Redesigning a minibinder against THAP4

The target is peroxynitrite isomerase THAP4 isoform X1 from Hyloidea.

Target sequence, possibly a single domain: MASELSAAGPPLNPAVAPLAWMLGTWVSDPLGEGEFPSIPSFHYKEEAVISHVGQPMLNFTFCASNPETGKPMHRECGFIRVKPGTNQVAFISAQNTGVVEVEEGEAQGEQLTLTSHSLSRISFAKEPHVQQISRTFRLTAEGKLEQTVFMATSKQAMAPHLRVTYKKVTS

Starting binder: GSVTEEDLYMAMPVDQLVHRIGRRLRERARARGSRRFSRRDARLAREAAAIARELERLEARDEQSLEELSRLYRQAKRVLRRARQ

Predicted starting complex, target first:
Amino acid sequence: MASELSAAGPPLNPAVAPLAWMLGTWVSDPLGEGEFPSIPSFHYKEEAVISHVGQPMLNFTFCASNPETGKPMHRECGFIRVKPGTNQVAFISAQNTGVVEVEEGEAQGEQLTLTSHSLSRISFAKEPHVQQISRTFRLTAEGKLEQTVFMATSKQAMAPHLRVTYKKVTS
Amino acid sequence: GSVTEEDLYMAMPVDQLVHRIGRRLRERARARGSRRFSRRDARLAREAAAIARELERLEARDEQSLEELSRLYRQAKRVLRRARQ
């Protein structure tokens, strides 16, 4: 048992077991759908890699790209932690826009709902400033990962922003 | 400079339109049995290339803005419409 897990990588830390359903390499299928009042609607490709190394956290990287050209666009990475003995989750993120933020919320079954706890940005970030993010992750009955994002800025009250469903990539 | 999330997602449709213009013009050249654009389509291709260069310049200098990107978007839409005529 232990030697086989070591050969395939370390076992998942029990602290993040409630989020095990998030683990994997995920690719948007169908394409993600994006909107916001200030910009035209769009579709995007996104790869989400959610992994671990046995520490009491998950690691994630979300990379959006132009589905027609492959050009990279939005990028986001960080860690997900769980308060020991609870279903309370913290989502810690840095974005290529210069935003850094912590979202907090709860895991229930195969769903994780998060809302901004604290949010900062680089000192020279121009307006409009992101002020709040809310998101939900869910595993569908078909085994796909779904993410839905709402966003508020200094110039726009909370509004729907991104919706994407990913299929899990199998090697 | 800096880039907002809105800038990044506004840049995507600009990039998509430039790509579609190029594809449309190559289709027209192929339909004529030629590897060269007509004089009209060569002008449209240069307009699309100028939009792409401006997008690249804004990115390289970290100067993207919704105002600039919206202008490029409207330009690209006009060029694509003409490429389809």
């Amino acid at each position: 048992m232990a030697s086989e897990l070591s050969a395939a990588g370390p076992p998942l830390n029990p602290a993040v077991a409630p989020l095990a359903w998030m683990l994997g390499t995920w690719v948007s299928d169908p394409l993600g759908e994006g909107e916001f009042p200030s910009i035209p609607s769009f579709h995007y490709k996104e790869e989400a890699v959610i992994s671990h190394v046995g520490q009491p956290m998950l690691n994630f990287t979300f990379c959006a790209s132009n589905p027609e050209t492959g050009k990279p666009m939005h990028r986001e990475c960080g860690f997900i932690r769980v308060k020991p003995g609870t279903n309370q989750v913290a989502f810690i993120s840095a974005q290529n826009t210069g935003v850094v933020e912590v979202e907090e919320g709860e895991a229930q079954g195969e769903q994780l709902t998060l809302t901004s706890h604290s949010l900062s940005r680089i000192s020279f970030a121009k307006e409009p400033h992101v002020q709040q993010i809310s998101r939900t992750f869910r595993l569908t009955a078909e085994g796909k990962l779904e993410q839905t994002v709402f966003m508020a800025t200094s110039k726009q009250a909370m509004a729907p922003h991104l919706r994407v469903t990913y299929k899990k990539v199998t090697s | 400079g800096s880039v907002t999330e809105e800038d990044l997602y506004m840049a995507m449709p600009v990039d998509q339109l430039v790509h579609r213009i190029g594809r449309r013009l190559r289709e027209r050249a192929r339909a004529r049995g030629s590897r060269r654009f007509s004089r009209r389509d060569a002008r449209l291709a240069r307009e699309a290339a100028a939009i792409a260069r401006e997008l690249e310049r804004l990115e390289a200098r970290d100067e993207q803005s919704l105002e600039e990107l919206s202008r490029l978007y409207r330009q690209a839409k006009r060029v694509l419409r003409r490429a389809r005529q």

All structures and binding effects here are model predictions, and experiments might show something different.

1. Q: What does G1A/E6R do? Binder Gly1 grazes target Phe124, while Glu6 rests on target Phe36 and hydrogen-bonds to Ser38. A: The pair is expected to hurt, and no reliable pose emerges. Reversing the charge at position 6 may be responsible.

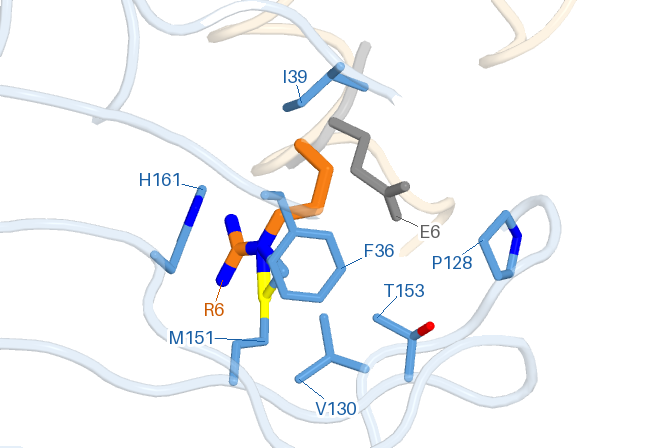
E6R near target Phe36, Ile39 and Pro128, with the old side chain gray, the new one orange and target residues blue. Here and below, any dashes link polar atoms that lie close in one sampled model; only those that persist from model to model count as bonds in the text.

2. Q: How about G1Y/E5M? Gly1 brushes target Phe124, and Glu5 touches target His74 and Met151 and hydrogen-bonds to His161. A: Computed binding goes down. The binder's placement is uncertain, perhaps because methionine is a poor substitute for glutamate as a hydrogen-bond acceptor.

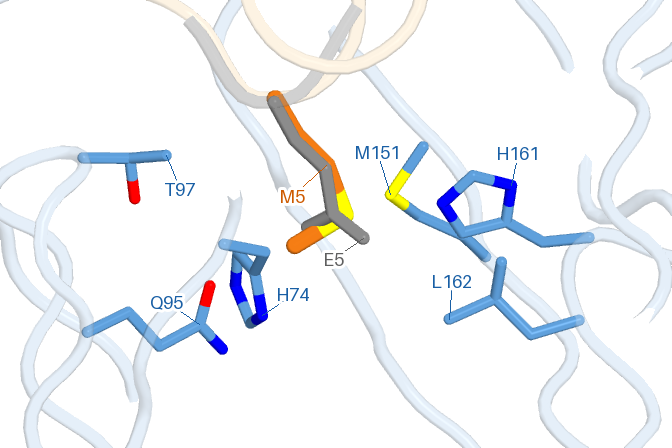
E5M near target His74, Met151 and His161.

3. Q: What follows from Y9F/Q64R? Tyr9 sits against target Phe42, His74, His161 and Leu162, and Gln64's backbone hydrogen-bonds to target Lys126. A: The variant scores below the starting design. Its contacts are unclear, so either the missing hydroxyl or the added charge could matter.

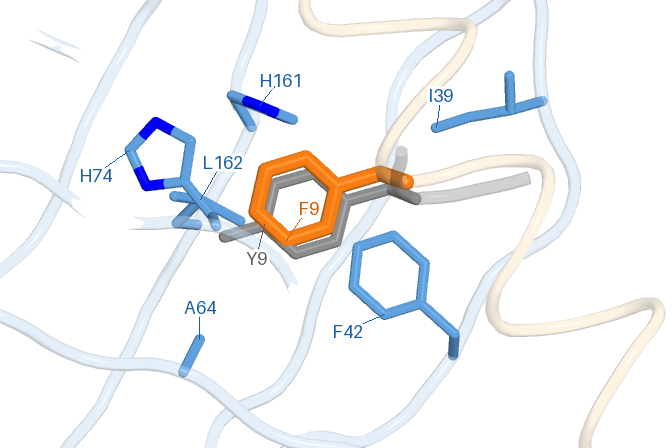
Y9F among target Phe42, His74, His161 and Leu162.

4. Q: Glu5 and Leu8 both touch target His74, so what does E5S/L8P do? A: It is predicted to diminish binding sharply, leaving no dependable pose. Proline may distort the first helix, and serine lacks glutamate's reach.

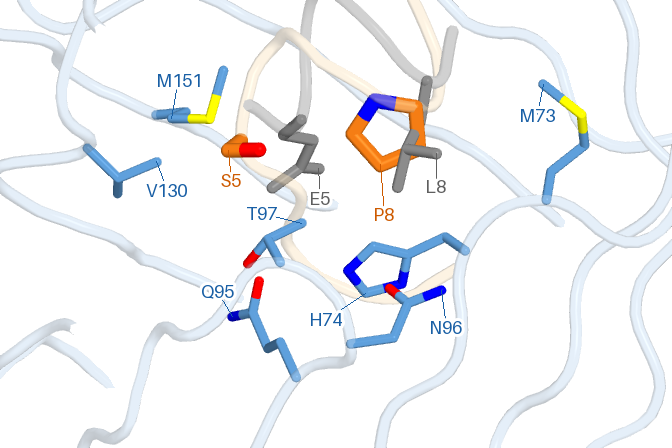
E5S/L8P near target Met73, His74 and Met151.

5. Q: And T4L/M10I/M12N? Thr4 contacts target Lys126, Met10 meets target Ile39 and Pro40, and Met12 lies against target Tyr44, Asn66 and Met73. A: Computed binding drops steeply. The pose is unresolved, though short, polar asparagine plausibly covers Met12's partners poorly.

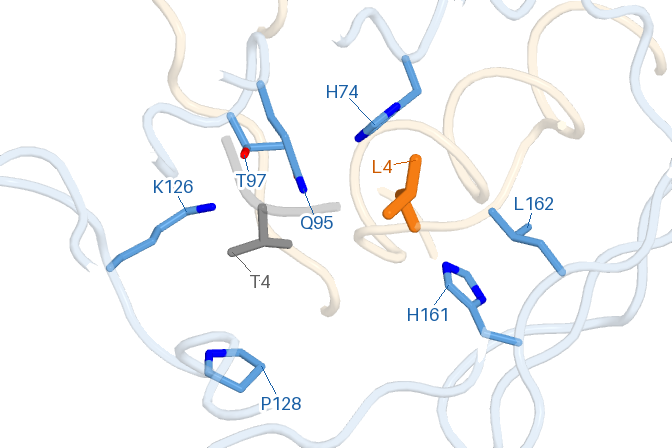
T4L laid onto the earlier pose, with target Lys126 and Pro128.

6. Q: What happens with E6I/E59W/E63V/Y73W? Glu6 contacts target Phe36 and Ser38, Glu59 salt-bridges target Lys71, Glu63 has no steady partner, and Tyr73 touches target Pro40. A: The set is expected to help and becomes the running best. In a shifted pose, Ile6 meets target Pro128, Trp59 covers target Lys71 and Met73, and Trp73 stays on target Pro40. Val63's backbone hydrogen-bonds to target Lys126, and binder Val3 engages target Phe124 as binder Ser2 loses contacts. Broader nonpolar contact may explain the shared gain.

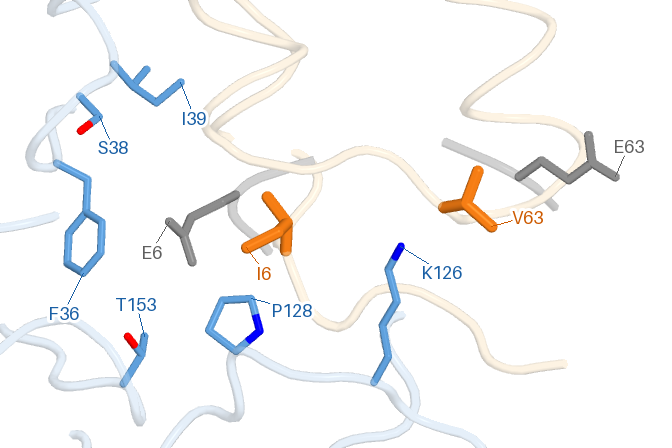
E6I/E63V with target Phe36, Lys126 and Pro128.

7. Q: What if I6E/W73Y restores two original residues? Ile6 currently touches target Pro128, and Trp73 touches target Pro40. A: This scores far below the running best, without a trustworthy pose. At least one of the two more hydrophobic side chains seems to matter in this setting.

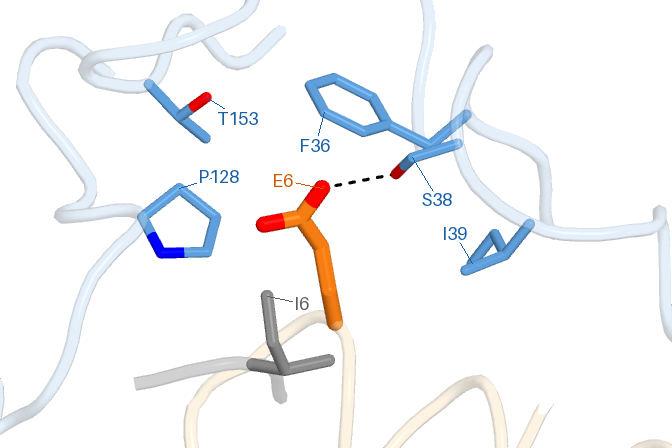
I6E near target Phe36, Ser38 and Pro128.

8. Q: How does D7I/Y9F/M12S/W73R fare? Asp7 hydrogen-bonds to target His161 and Tyr9 to target Glu46. Tyr9 and Met12 share target Phe42 and Tyr44, while Trp73 meets target Pro40. A: It is expected to hurt badly. No clear pose remains, possibly because hydrogen bonds and nonpolar bulk go together.

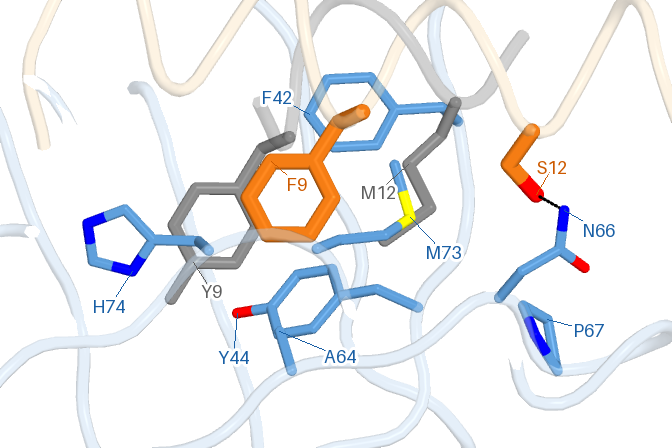
Y9F/M12S near target Phe42, Tyr44 and Met73.

9. Q: What about E5F/D7Y? Glu5 now salt-bridges target Arg121 and hydrogen-bonds to His129 and the Val130 backbone. Binder Asp7 contacts target His74 and His161. A: Computed binding falls a long way, and placement is uncertain. Bulky rings probably cannot reproduce the carboxylates' polar interactions.

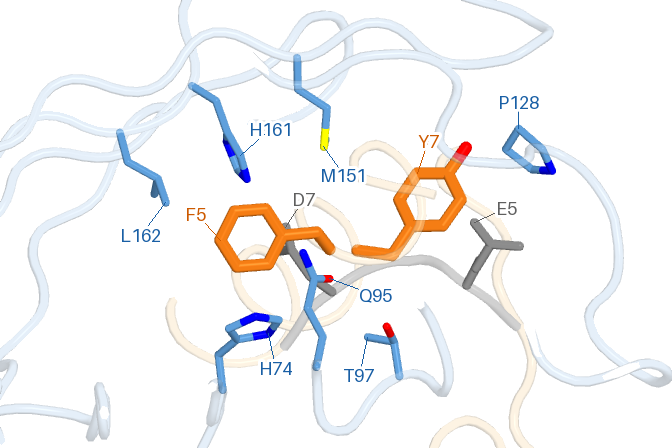
E5F/D7Y overlaid on the earlier pose, with target His74 and His161.

10. Q: Where does E5R/L66F/L69H lead? Glu5 pairs with target Arg121, Leu66 touches target Phe36 and Ile39, and Leu69 skims target Ile39. A: It is predicted to diminish binding greatly. New contacts cannot be assigned, but repulsion between binder Arg5 and target Arg121 is one possibility.

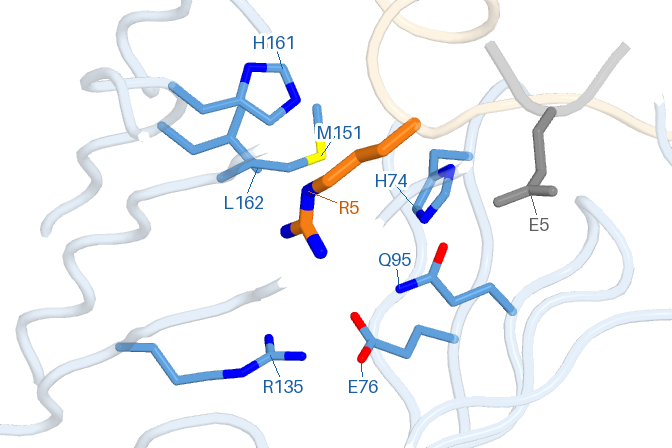
E5R placed on the earlier pose, with target His74, Arg135 and His161.

11. Q: What comes of G1M/D7I/L8D/Y9L? Gly1 grazes target Phe124, while Asp7, Leu8 and Tyr9 all touch target His74, among other partners. A: The variant scores far below the running best and has no convincing pose. Losing an aromatic ring and putting charge beside target Met73 could both contribute.

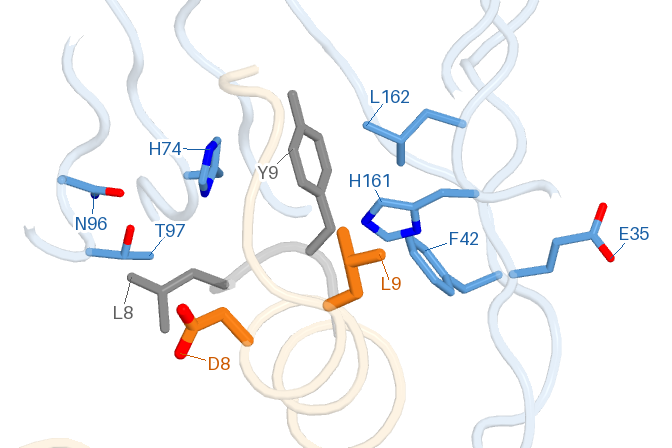
L8D/Y9L laid onto the earlier pose, with target Phe42 and His74.

12. Q: What does P13L/R20Y bring? Pro13 lies on target Pro40 and Phe42, and Arg20 salt-bridges target Glu68. A: Computed binding goes up, and both changes carry forward. Leu13 keeps the same partners, while Tyr20 finds no lasting contact. The pose shifts, with Ser2 hydrogen-bonding to the target backbone at Phe124 and Lys126 and binder Val3 letting go. Leucine may suit the helix better than proline.

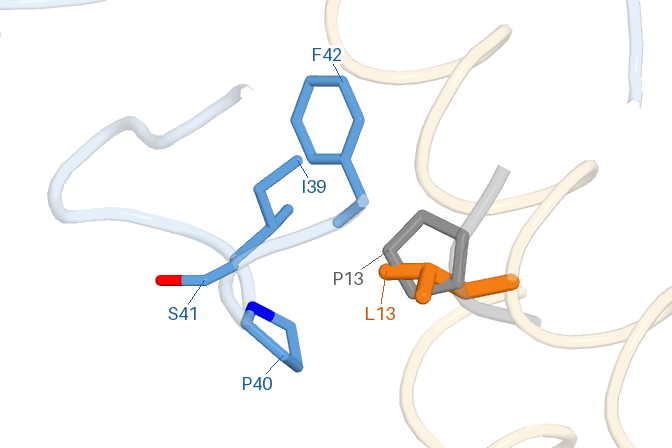
P13L beside target Pro40 and Phe42.

13. Q: How about G1A/E5N/M12L/L13R? Gly1 brushes target Phe124, and Glu5 hydrogen-bonds to target His161. Met12 contacts target Phe42, Tyr44, Asn66 and Met73, and Leu13 meets target Pro40 and Phe42. A: These changes are expected to hurt severely. The pose is unreliable, but arginine seems a poor match for position 13's nonpolar partners.

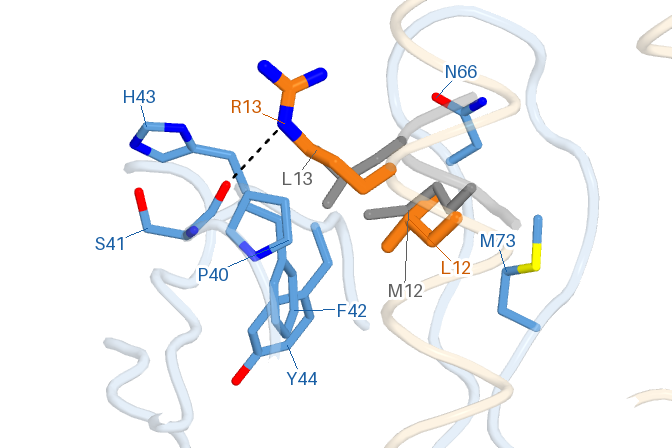
M12L/L13R near target Pro40, Phe42 and Tyr44.

14. Q: What happens with I6E/Y20R? Ile6 now touches target Phe36, Ile39 and Met151, while Tyr20 has no steady partner. A: The pair is predicted to boost binding and is kept. Glu6 rests on target Phe36, and Arg20 regains its salt bridge to target Glu68 as binder Arg23 loses its own. That pairing may help. Compared with round 7, the result suggests that I6E's outcome depends on the rest of the sequence.

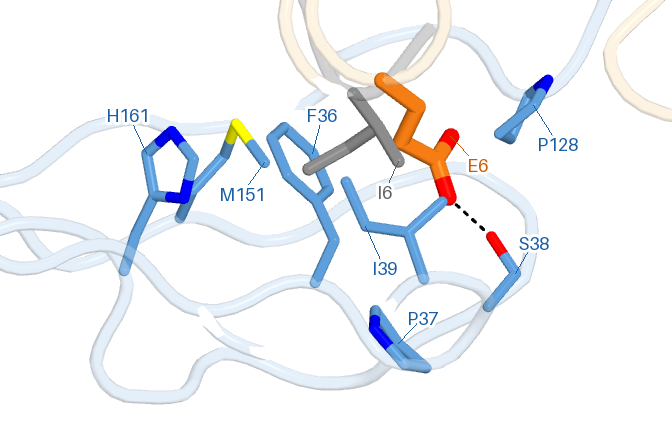
I6E near target Phe36, Ile39 and Met151.

15. Q: And S2T/H19F? Ser2 hydrogen-bonds to the target backbone at Phe124 and Lys126, and His19 touches target Thr69. A: Computed binding is about level, so the running best stays. Thr2 leans on target Phe124, and Phe19 on target Glu68 and Thr69. Added packing may offset the lost hydrogen bonds.

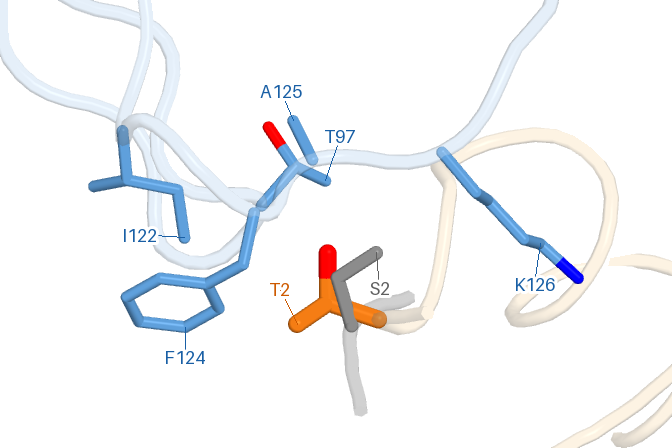
S2T beside target Phe124 and Lys126.

16. Q: What does L13F/V63E/Q64L do? Leu13 touches target Pro40, Val63 has no regular contact, and Gln64's backbone hydrogen-bonds to target Lys126. A: It scores above the running best and replaces it. Phe13 reaches both target Pro40 and Phe42, Glu63 stays free, and Leu64 keeps the backbone bond. Aromatic packing is a plausible cause, though the round does not isolate it.

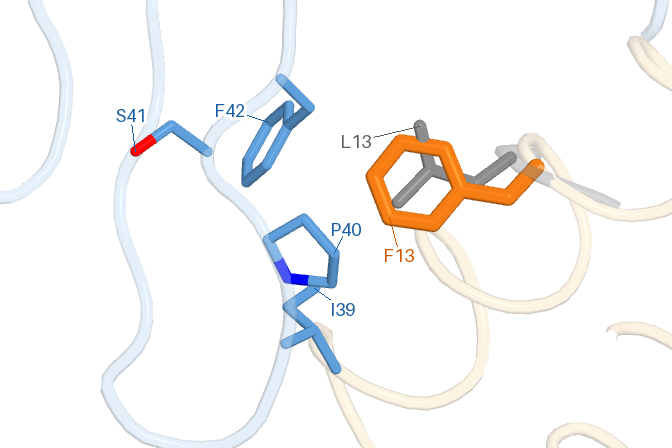
L13F beside target Pro40 and Phe42.

17. Q: How does F13L/H19M/E56W/L66F fare? Phe13 covers target Pro40 and Phe42, His19 touches target Thr69, Glu56 salt-bridges target Lys71, and Leu66 skims target Ser38 and Ile39. A: Computed binding goes down sharply. Leu13 and Met19 keep the same partners, Phe66 settles on target Ile39, and Trp56 touches target Lys71 without a salt bridge. Losing that bridge and the ring at position 13 may contribute, but the contacts hardly explain so large a drop.

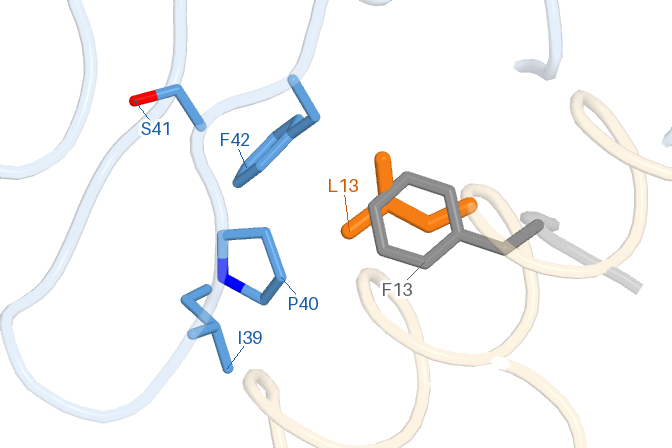
F13L beside target Pro40 and Phe42.

The best design comes from round 16 and scores far above the start, with a confidently predicted interface. Its net changes are P13F/E59W/Q64L/Y73W.

Final binder: GSVTEEDLYMAMFVDQLVHRIGRRLRERARARGSRRFSRRDARLAREAAAIARELERLWARDELSLEELSRLWRQAKRVLRRARQ

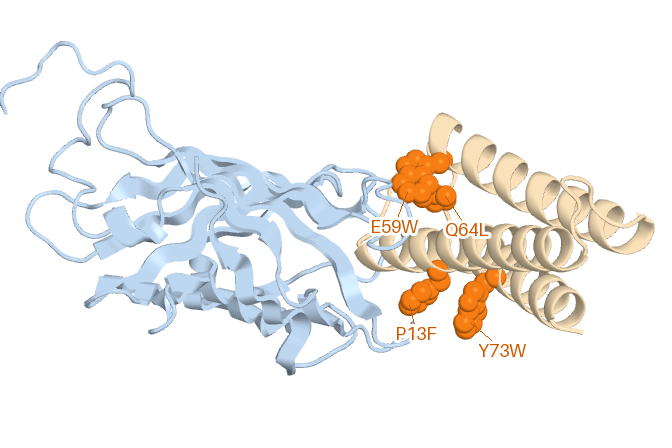
The final complex, with the target pale blue, the binder pale orange and side chains that differ from the start as orange spheres.

For this target, the predictions favor an interface carried by the binder's first helix. Nonpolar or aromatic Leu8, Tyr9, Met12 and Phe13 cover target Pro40, Phe42, Tyr44, Met73 and His74. From the other helices, Trp59 lays a large ring on target Lys71 and Met73, and Trp73 another on target Pro40.

Polar contacts surround that patch in the favored design. Glu5 pairs with target His161, Asp7 with target Lys126, Asp15 and Gln16 with target Asn66, Arg20 with target Glu68, and Glu56 with target Lys71, while Ser2 hydrogen-bonds to the target backbone.

The predictions argue against removing the acids at binder positions 5 and 7, replacing Tyr9, putting proline or aspartate at 8, or placing small polar residues at 12 or arginine at 13. Since every round combines changes, each of these preferences remains an inference.